Antibody mutations and predicted binding to ribosomal protein uL22

The target is bacterial large ribosomal subunit protein uL22: MEAIAKARYVRIGPRKLRRIREIVIGNEVNKAIQTLQSLPQKGAKILVKVLKSALSNARQKAGEEKMWKVKNLIIDEGPKLKRYRIAAMGRAVMIRKRTSHITVILEDIEGEK

The starting antibody Fv, numbered sequentially along each chain: VH: QVQLQESGPGLVKPSETLSLTCTVSGYPVDLFDSHWVRQAPGKGLEWLGVIGITGFPHYNTPFTSRLTISVDTSKNQFSLKLSSVTAADTAVYYCARMDFSDDNHWGQGTLVTVSS VL: EIVLTQSPDFQSVTPKEKVTITCRASQSVRRNLHWYQQKPDQSPKLLIKHASTLVSGIPSRFSGSGSGTDFTLTINSLEAEDAATYYCQQDYSAELTFGQGTKLEIK

Structure prediction before any mutation:
């Protein structure tokens, strides 16, 4: 049994998220959330939200007694956004803000806890 | 118990700003992407934009100059403002959660008429 | 922008017949294509997600197939309650788009 959540247009680069995903893959979802909450990176805070989204979907599907592990965490590149910053001498410099699309897949853990 | 409900004025004058609010219950609004979709009378569905879980919006290209989507986590709401409206903006406006990991959740829709 | 073109625009159908609605994308959307049913004065209802996955609670007479650019929604043995407008929708690109709709009526 699987529970899935997606977050699109997340304002962080995909490489930063991919480095964090390996810390949580295979862990029980609440343990994964606790691990991420101890990390200072912006990406860890974002992944906590997506894991909570997936857990919310899981509880609606199968109730609160089931345990879940992080089966997969897929990070896709989203669109880049153009922004301008005022640089030296008032000159505008274009910068590109990366975005990501995140998919979390949870799998139920069979057996008693 | 997931529910989305649109609210706002049903009549807006041309050149003014159309303003709608979607009130969300059953989940924290900032845990899922929040979408706005509209449908002109007798016409098809048109996606307007989305606001992501970090509060970052993305708009359909024709609307980028006129559309603002925002979120208020303290009220568990997200909002739409469409400026400089014309009769072409007359439509039923829906708020929705479209993540395709579960069933989608849509509001009931609210008709906004742009008329003098 | 990815344009979705549905066919037909309109179809009048006899109950218990098989109905096929097609959706063609202007470029590949892989399997990121979804089907909705909309009855008058109601919000859209998701039927099929990811080209072929039937949404929980949707009757098994509905099925979807395809990938890439060509997709099909099939209603096996149409029932009177299936009179509605049907839309395909893609979320492969950053800008979500819908097909123009296919209206089904019962003879």
């Amino acid at each position: 049994m699987e529970a899935i959540a997606k977050a699109r247009y997340v304002r962080i680069g995909p490489r930063k998220l991919r480095r964090i995903r390996e810390i949580v893959i295979g862990n029980e979802v609440n343990k994964a959330i606790q691990t991420l909450q101890s990390l200072p990176q912006k990406g860890a805070k974002i992944l906590v939200k997506v894991l909570k989204s997936a857990l919310s979907n899981a509880r609606q599907k199968a109730g609160e007694e089931k345990m879940w592990k992080v089966k997969n965490l897929i990070i896709d590149e989203g669109p880049k956004l153009k922004r301008y910053r005022i640089a030296a001498m008032g000159r505008a410099v274009m910068i590109r803000k990366r975005t990501s699309h995140i998919t979390v897949i949870l799998e139920d853990i069979e057996g008693e806890k | 118990q997931v529910q989305l409900q649109e609210s706002g004025p049903g009549l807006v004058k041309p050149s003014e700003t159309l303003s709608l609010t979607c009130t969300v219950s059953g989940y924290p609004v900032d845990l899922f992407d929040s979408h706005w979709v509209r449908q002109a009378p007798g016409k098809g569905l048109e996606w307007l934009g989305v606001i992501g879980i970090t509060g970052f919006p993305h708009y359909n290209t024709p609307f980028t100059s006129r559309l603002t989507i925002s979120v208020d986590t303290s009220k568990n709401q997200f909002s739409l403002k469409l400026s400089s409206v014309t009769a072409a903006d007359t439509a039923v406006y829906y708020c929705a959660r479209m993540d395709f990991s579960d069933d989608n959740h849509w509001g009931q829709g609210t008709l906004v008429t742009v008329s003098s | 922008e990815i344009v979705l073109t549905q066919s037909p625009d309109f179809q009048s159908v006899t109950p218990k017949e098989k109905v096929t609605i097609t959706c063609r994308a202007s470029q590949s959307v892989r399997r990121n294509l979804h089907w909705y049913q909309q009855k008058p004065d109601q919000s859209p209802k998701l039927l099929i997600k990811h080209a072929s996955t039937l949404v929980s609670g949707i009757p098994s007479r509905f099925s979807g197939s395809g990938s890439g650019t060509d997709f099909t929604l099939t209603i096996n043995s149409l029932e009177a309650e299936d009179a509605a407008t049907y839309y395909c929708q893609q979320d492969y690109s950053a800008e979500l788009t819908f097909g123009q709709g296919t209206k089904l009526e019962i003879k």

All structures and binding effects are computed predictions, not measurements.

Problem: What does heavy Ser101Ile, in CDR-H3, do to the starting design?

Solution: Predicted binding is improved, and the variant becomes the best design so far. Serine touches target Ile4 and hydrogen-bonds to target Asn57. Isoleucine gives up that bond but lies along target Ile4, Ala5 and Lys6, suggesting that broader nonpolar contact suits this strand. The pose also shifts, bringing heavy Phe32 against target Ser56 and separating heavy Asp33 from target Arg8.

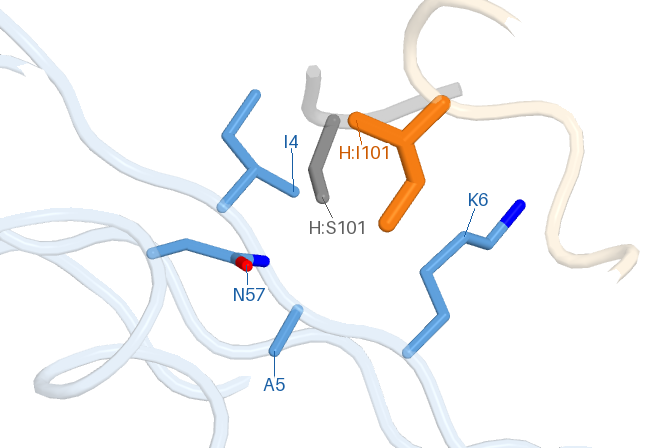
Heavy Ser101Ile, with the old side chain gray, the new one orange, and target Ile4, Ala5, Lys6 and Asn57 blue. These views use one predicted model apiece and draw its polar contacts as dashes; a bond that most other predictions lack is treated as absent in the text.

Problem: How does heavy Leu31Phe, in CDR-H1, compare with the best design so far?

Solution: It is predicted to be severely damaging. Leucine rests against Lys49, Lys52 and Ser53 on a target helix, with a backbone hydrogen bond to that serine. The ring may be too bulky, but the variant cannot be placed reliably on the target.

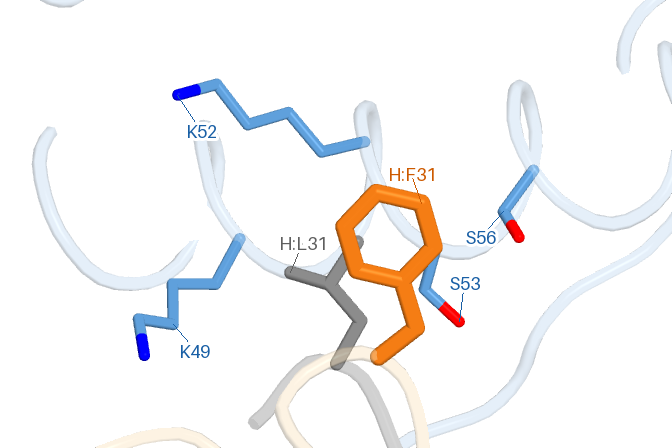
Heavy Leu31Phe laid onto the earlier pose, with target Lys49, Lys52, Ser53 and Ser56.

Problem: What happens with heavy Leu31Tyr?

Solution: Predicted binding is again greatly reduced, with no dependable pose to inspect. Both aromatic results suggest that the helix surface favors the smaller leucine, which stays.

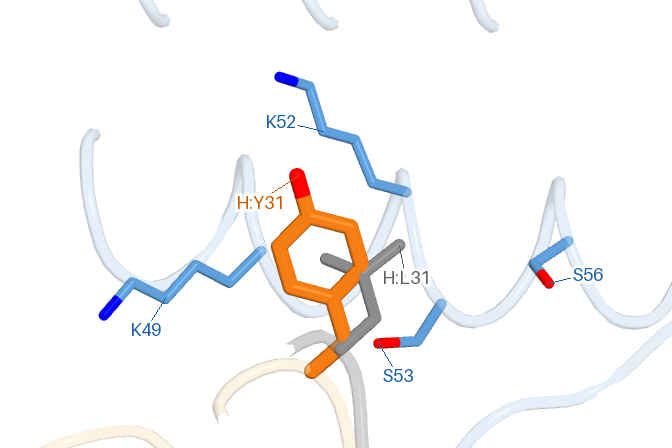
Heavy Leu31Tyr with target Lys49, Lys52, Ser53 and Ser56.

Problem: What is the effect of heavy Ile101Thr?

Solution: The mutation is predicted to be damaging. Threonine still reaches target Ile4, Ala5 and Lys6, but offers less nonpolar surface, a plausible cause. Among other changes, light Tyr92 loses its backbone hydrogen bond to target Tyr9.

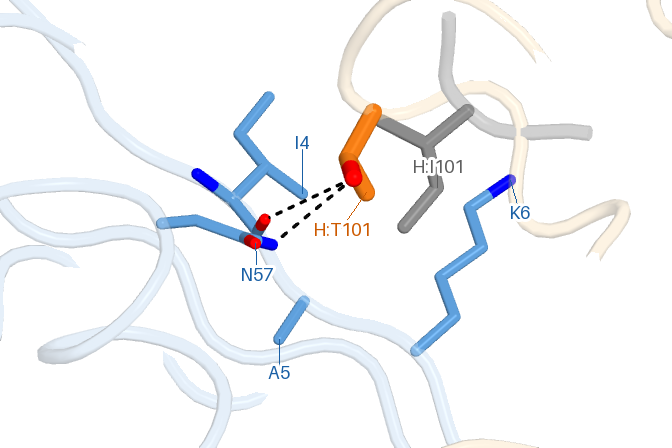
Heavy Ile101Thr with target Ile4, Ala5, Lys6 and Asn57.

Problem: How does a larger side chain fare there, in heavy Ile101Trp?

Solution: Predicted binding is sharply reduced, so isoleucine is kept. The pose moves, and tryptophan meets target Ile4 while losing Ala5 and Lys6. Fit to this strand appears to matter as well as hydrophobicity.

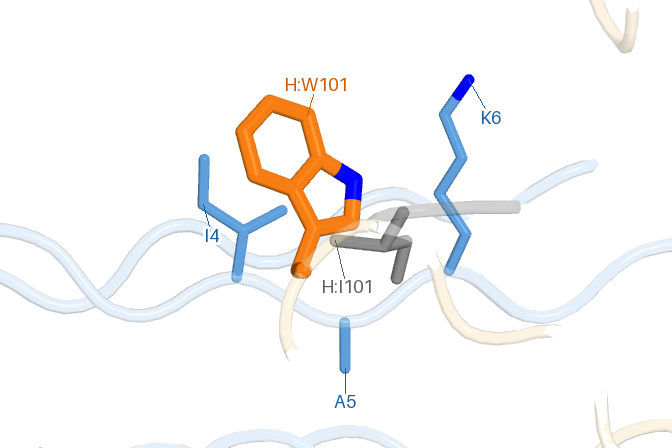
Heavy Ile101Trp with target Ile4, Ala5 and Lys6.

Problem: What follows from heavy Thr54Ile, in CDR-H2?

Solution: It is predicted to be tolerated, with binding essentially unchanged, and is not carried forward. Either side chain touches target Ile46, so the added hydrophobicity seems to bring little. Contacts elsewhere are both gained and lost.

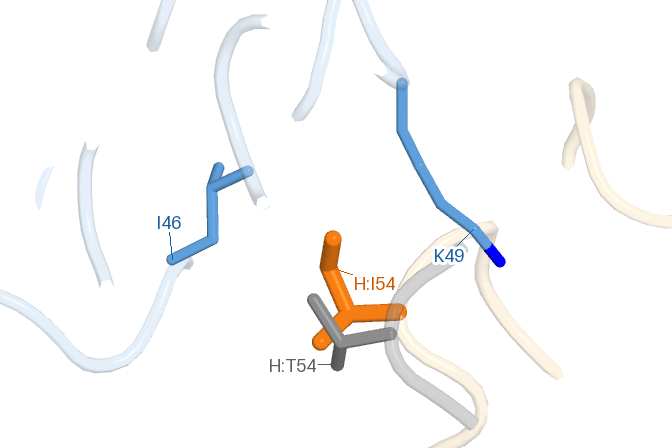
Heavy Thr54Ile with target Ile46 and Lys49.

Problem: How does the design respond to light Ala94Trp, in CDR-L3?

Solution: This mutation is predicted to be advantageous and joins heavy Ser101Ile in the best design so far. Alanine contacts only target Tyr9. Tryptophan lies against both target Tyr9 and Leu81 and makes a backbone hydrogen bond to the tyrosine. Its broad ring probably covers nonpolar surface that a methyl group cannot reach.

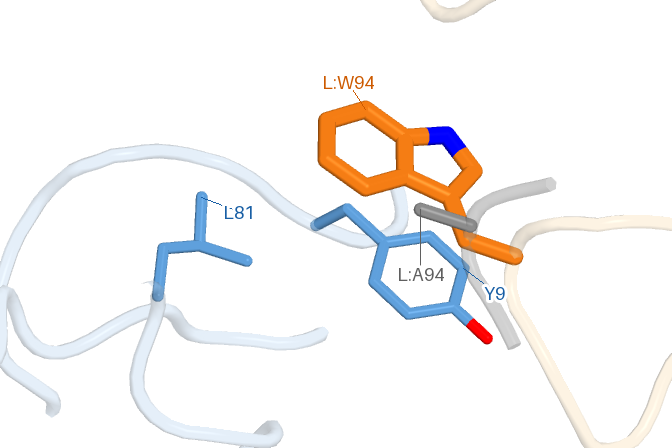
Light Ala94Trp with target Tyr9 and Leu81.

Problem: Heavy Phe32Tyr adds a hydroxyl in CDR-H1. What is the result?

Solution: Predicted binding is reduced. Phenylalanine sits against Ser53, Ser56 and Asn57 of the target helix. Tyrosine hydrogen-bonds to target Ser56 and Asn57 but leaves Ser53, and heavy Arg97 loses its own bond to target Asn57. The new bonds may not repay those losses.

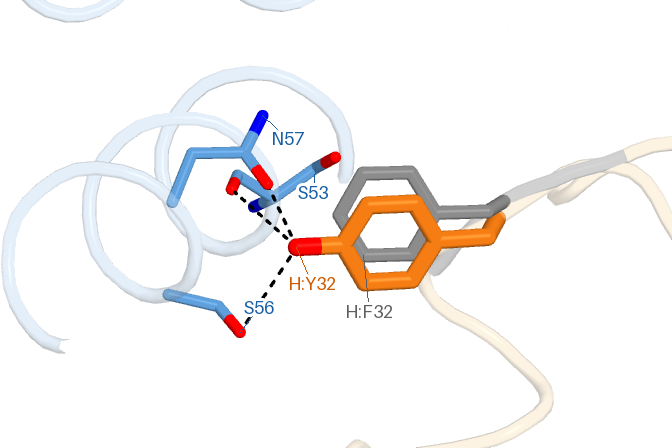
Heavy Phe32Tyr with target Ser53, Ser56 and Asn57.

Problem: What does light Ser93Leu do in CDR-L3?

Solution: It is predicted to be highly damaging, and serine stays. Both residues merely graze target Tyr9, so the contacts do not explain the result.

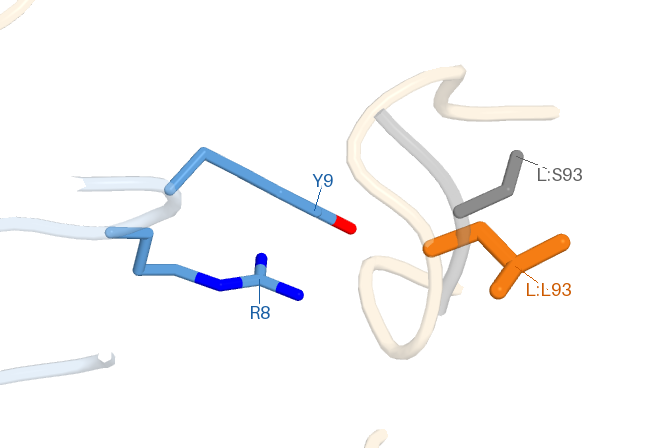
Light Ser93Leu with target Arg8 and Tyr9.

Problem: How does heavy Phe32His fare?

Solution: This variant has reduced predicted binding. Histidine trades phenylalanine's packing along the helix for a hydrogen bond to target Ser56. Heavy Arg97 gains a bond to target Gln60, but the salt bridge between light Asp91 and target Arg8 disappears. As with tyrosine, extra polarity seems a poor exchange.

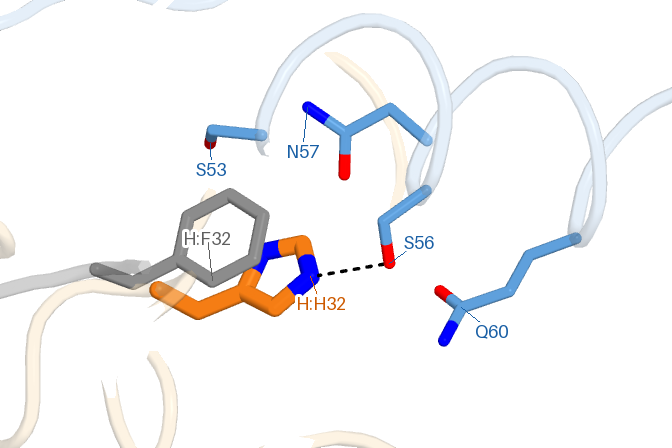
Heavy Phe32His with target Ser53, Ser56, Asn57 and Gln60.

Problem: With light Trp94 now present, what does heavy Ile101Thr do?

Solution: It is still predicted to be damaging. Threonine keeps contact with target Ile4 and Lys6 but this time loses Ala5, again consistent with a preference for isoleucine's larger nonpolar surface.

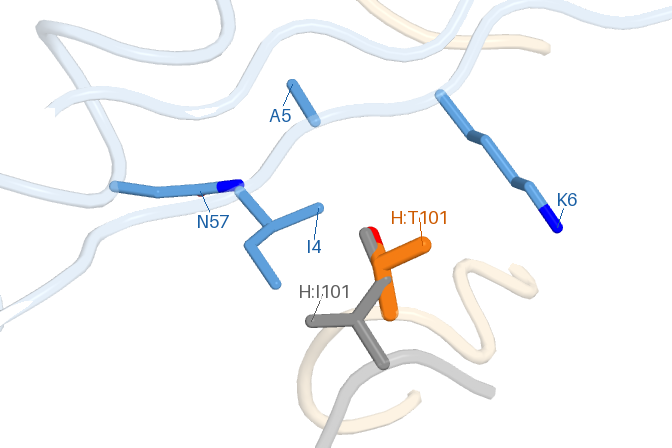
Heavy Ile101Thr with target Ile4, Ala5, Lys6 and Asn57.

Problem: What is the outcome of heavy Phe32Thr?

Solution: Predicted binding is greatly reduced, and phenylalanine remains. Threonine may be too short to span target Ser53, Ser56 and Asn57, though the modelled complex is too uncertain to show this.

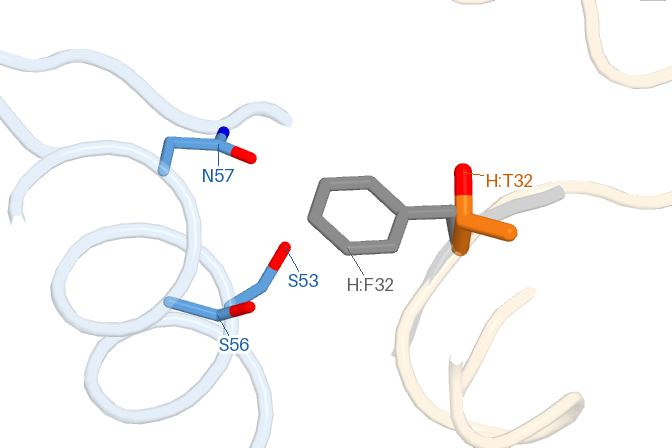
Heavy Phe32Thr with target Ser53, Ser56 and Asn57.

Problem: How does heavy Arg97Gln, in CDR-H3, affect the design?

Solution: The mutation is predicted to be severely damaging. Arginine hydrogen-bonds to target Asn57. Glutamine can also form hydrogen bonds, but is shorter and uncharged. Reach or charge may therefore matter, although no trustworthy pose emerges to check either idea.

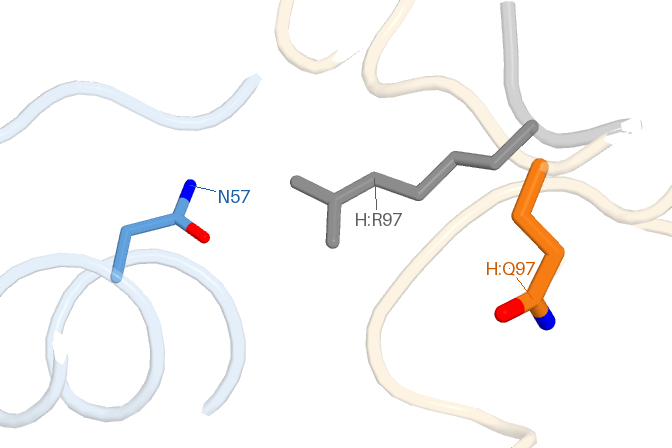
Heavy Arg97Gln laid onto the earlier pose, with target Asn57.

Problem: What comes of light Trp94Asp?

Solution: Predicted binding is reduced, so tryptophan stays. In a shifted pose, aspartate keeps the backbone bond to target Tyr9, touches target Pro79 and hydrogen-bonds to target His101. It no longer covers target Tyr9 and Leu81, which probably matters more.

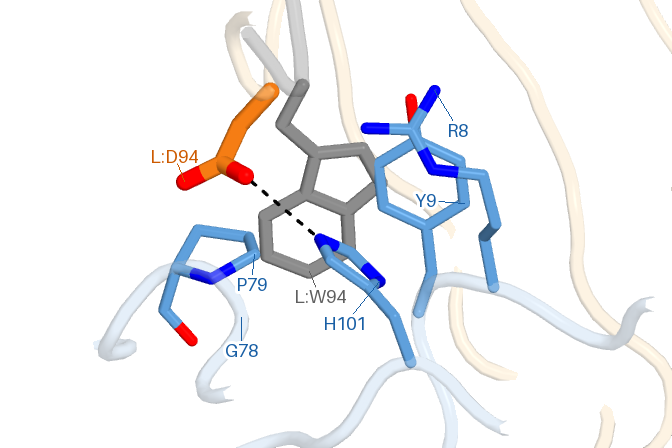
Light Trp94Asp, the old binder laid onto the new pose, with target Arg8, Tyr9, Gly78, Pro79 and His101.

Problem: What comes of heavy Phe56Glu, in CDR-H2?

Solution: Predicted binding is improved, making this the best design so far. Phenylalanine only brushes Arg11 in a target loop, whereas glutamate lies against it and forms a salt bridge. Pairing opposite charges is the likely source of the gain.

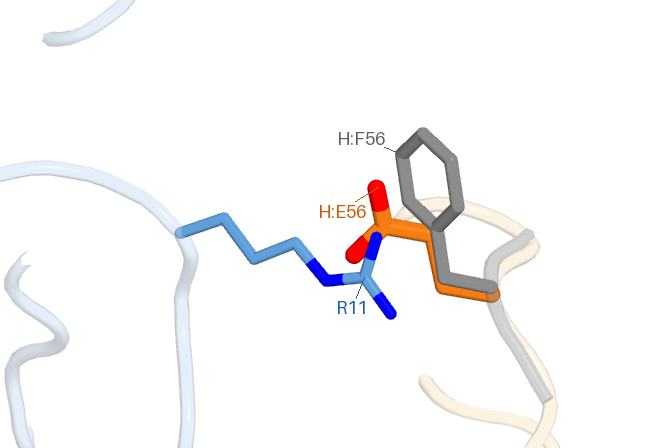
Heavy Phe56Glu with target Arg11.

Problem: With heavy Glu56 in place, how does light Trp94Asp fare?

Solution: Here it is predicted to be strongly damaging. Aspartate again exchanges packing against target Tyr9 and Leu81 for contacts with target Pro79 and His101. As the pose moves, the salt bridge from heavy Glu56 to target Arg11 also breaks, as does the backbone bond from light Tyr92 to target Arg8. These further losses may explain the larger penalty.

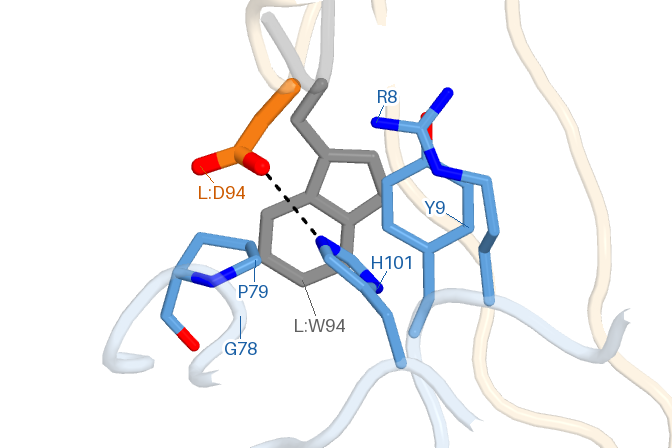
Light Trp94Asp, the old binder laid onto the new pose, with target Arg8, Tyr9, Gly78, Pro79 and His101.

The best design overall carries heavy Ser101Ile + light Ala94Trp + heavy Phe56Glu. Its predicted binding is greatly improved over the start, and its interface is modelled with confidence.

Its sequence is: VH: QVQLQESGPGLVKPSETLSLTCTVSGYPVDLFDSHWVRQAPGKGLEWLGVIGITGEPHYNTPFTSRLTISVDTSKNQFSLKLSSVTAADTAVYYCARMDFIDDNHWGQGTLVTVSS VL: EIVLTQSPDFQSVTPKEKVTITCRASQSVRRNLHWYQQKPDQSPKLLIKHASTLVSGIPSRFSGSGSGTDFTLTINSLEAEDAATYYCQQDYSWELTFGQGTKLEIK

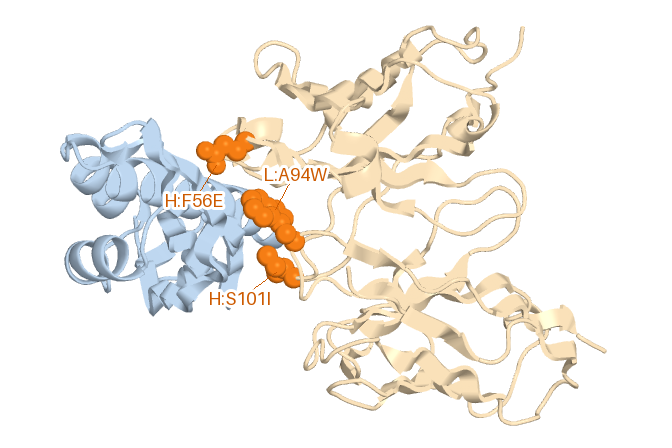
The whole final complex, with the target pale blue, the binder pale orange and the side chains that differ from the start as orange spheres.

The predictions favor a binder that meets the target's strands with well-fitted nonpolar side chains: isoleucine at heavy 101 against target Ile4 and Ala5, and tryptophan at light 94 over target Tyr9 and Leu81. They also favor an acidic residue at heavy 56, opposite target Arg11. Heavy Asp30 and light Asp91 form similar salt bridges with target Lys49 and Arg8, respectively, while heavy Ile53 and light Tyr92 add backbone hydrogen bonds, though no variant tests these positions.

Along the target helix, the preferred residues are leucine at heavy 31, phenylalanine at heavy 32 and arginine at heavy 97. Heavy 54 accepts threonine or isoleucine. The predictions argue against aromatic rings at heavy 31, more polar replacements at heavy 32, glutamine at heavy 97, small polar or very bulky residues at heavy 101, leucine at light 93 and aspartate at light 94.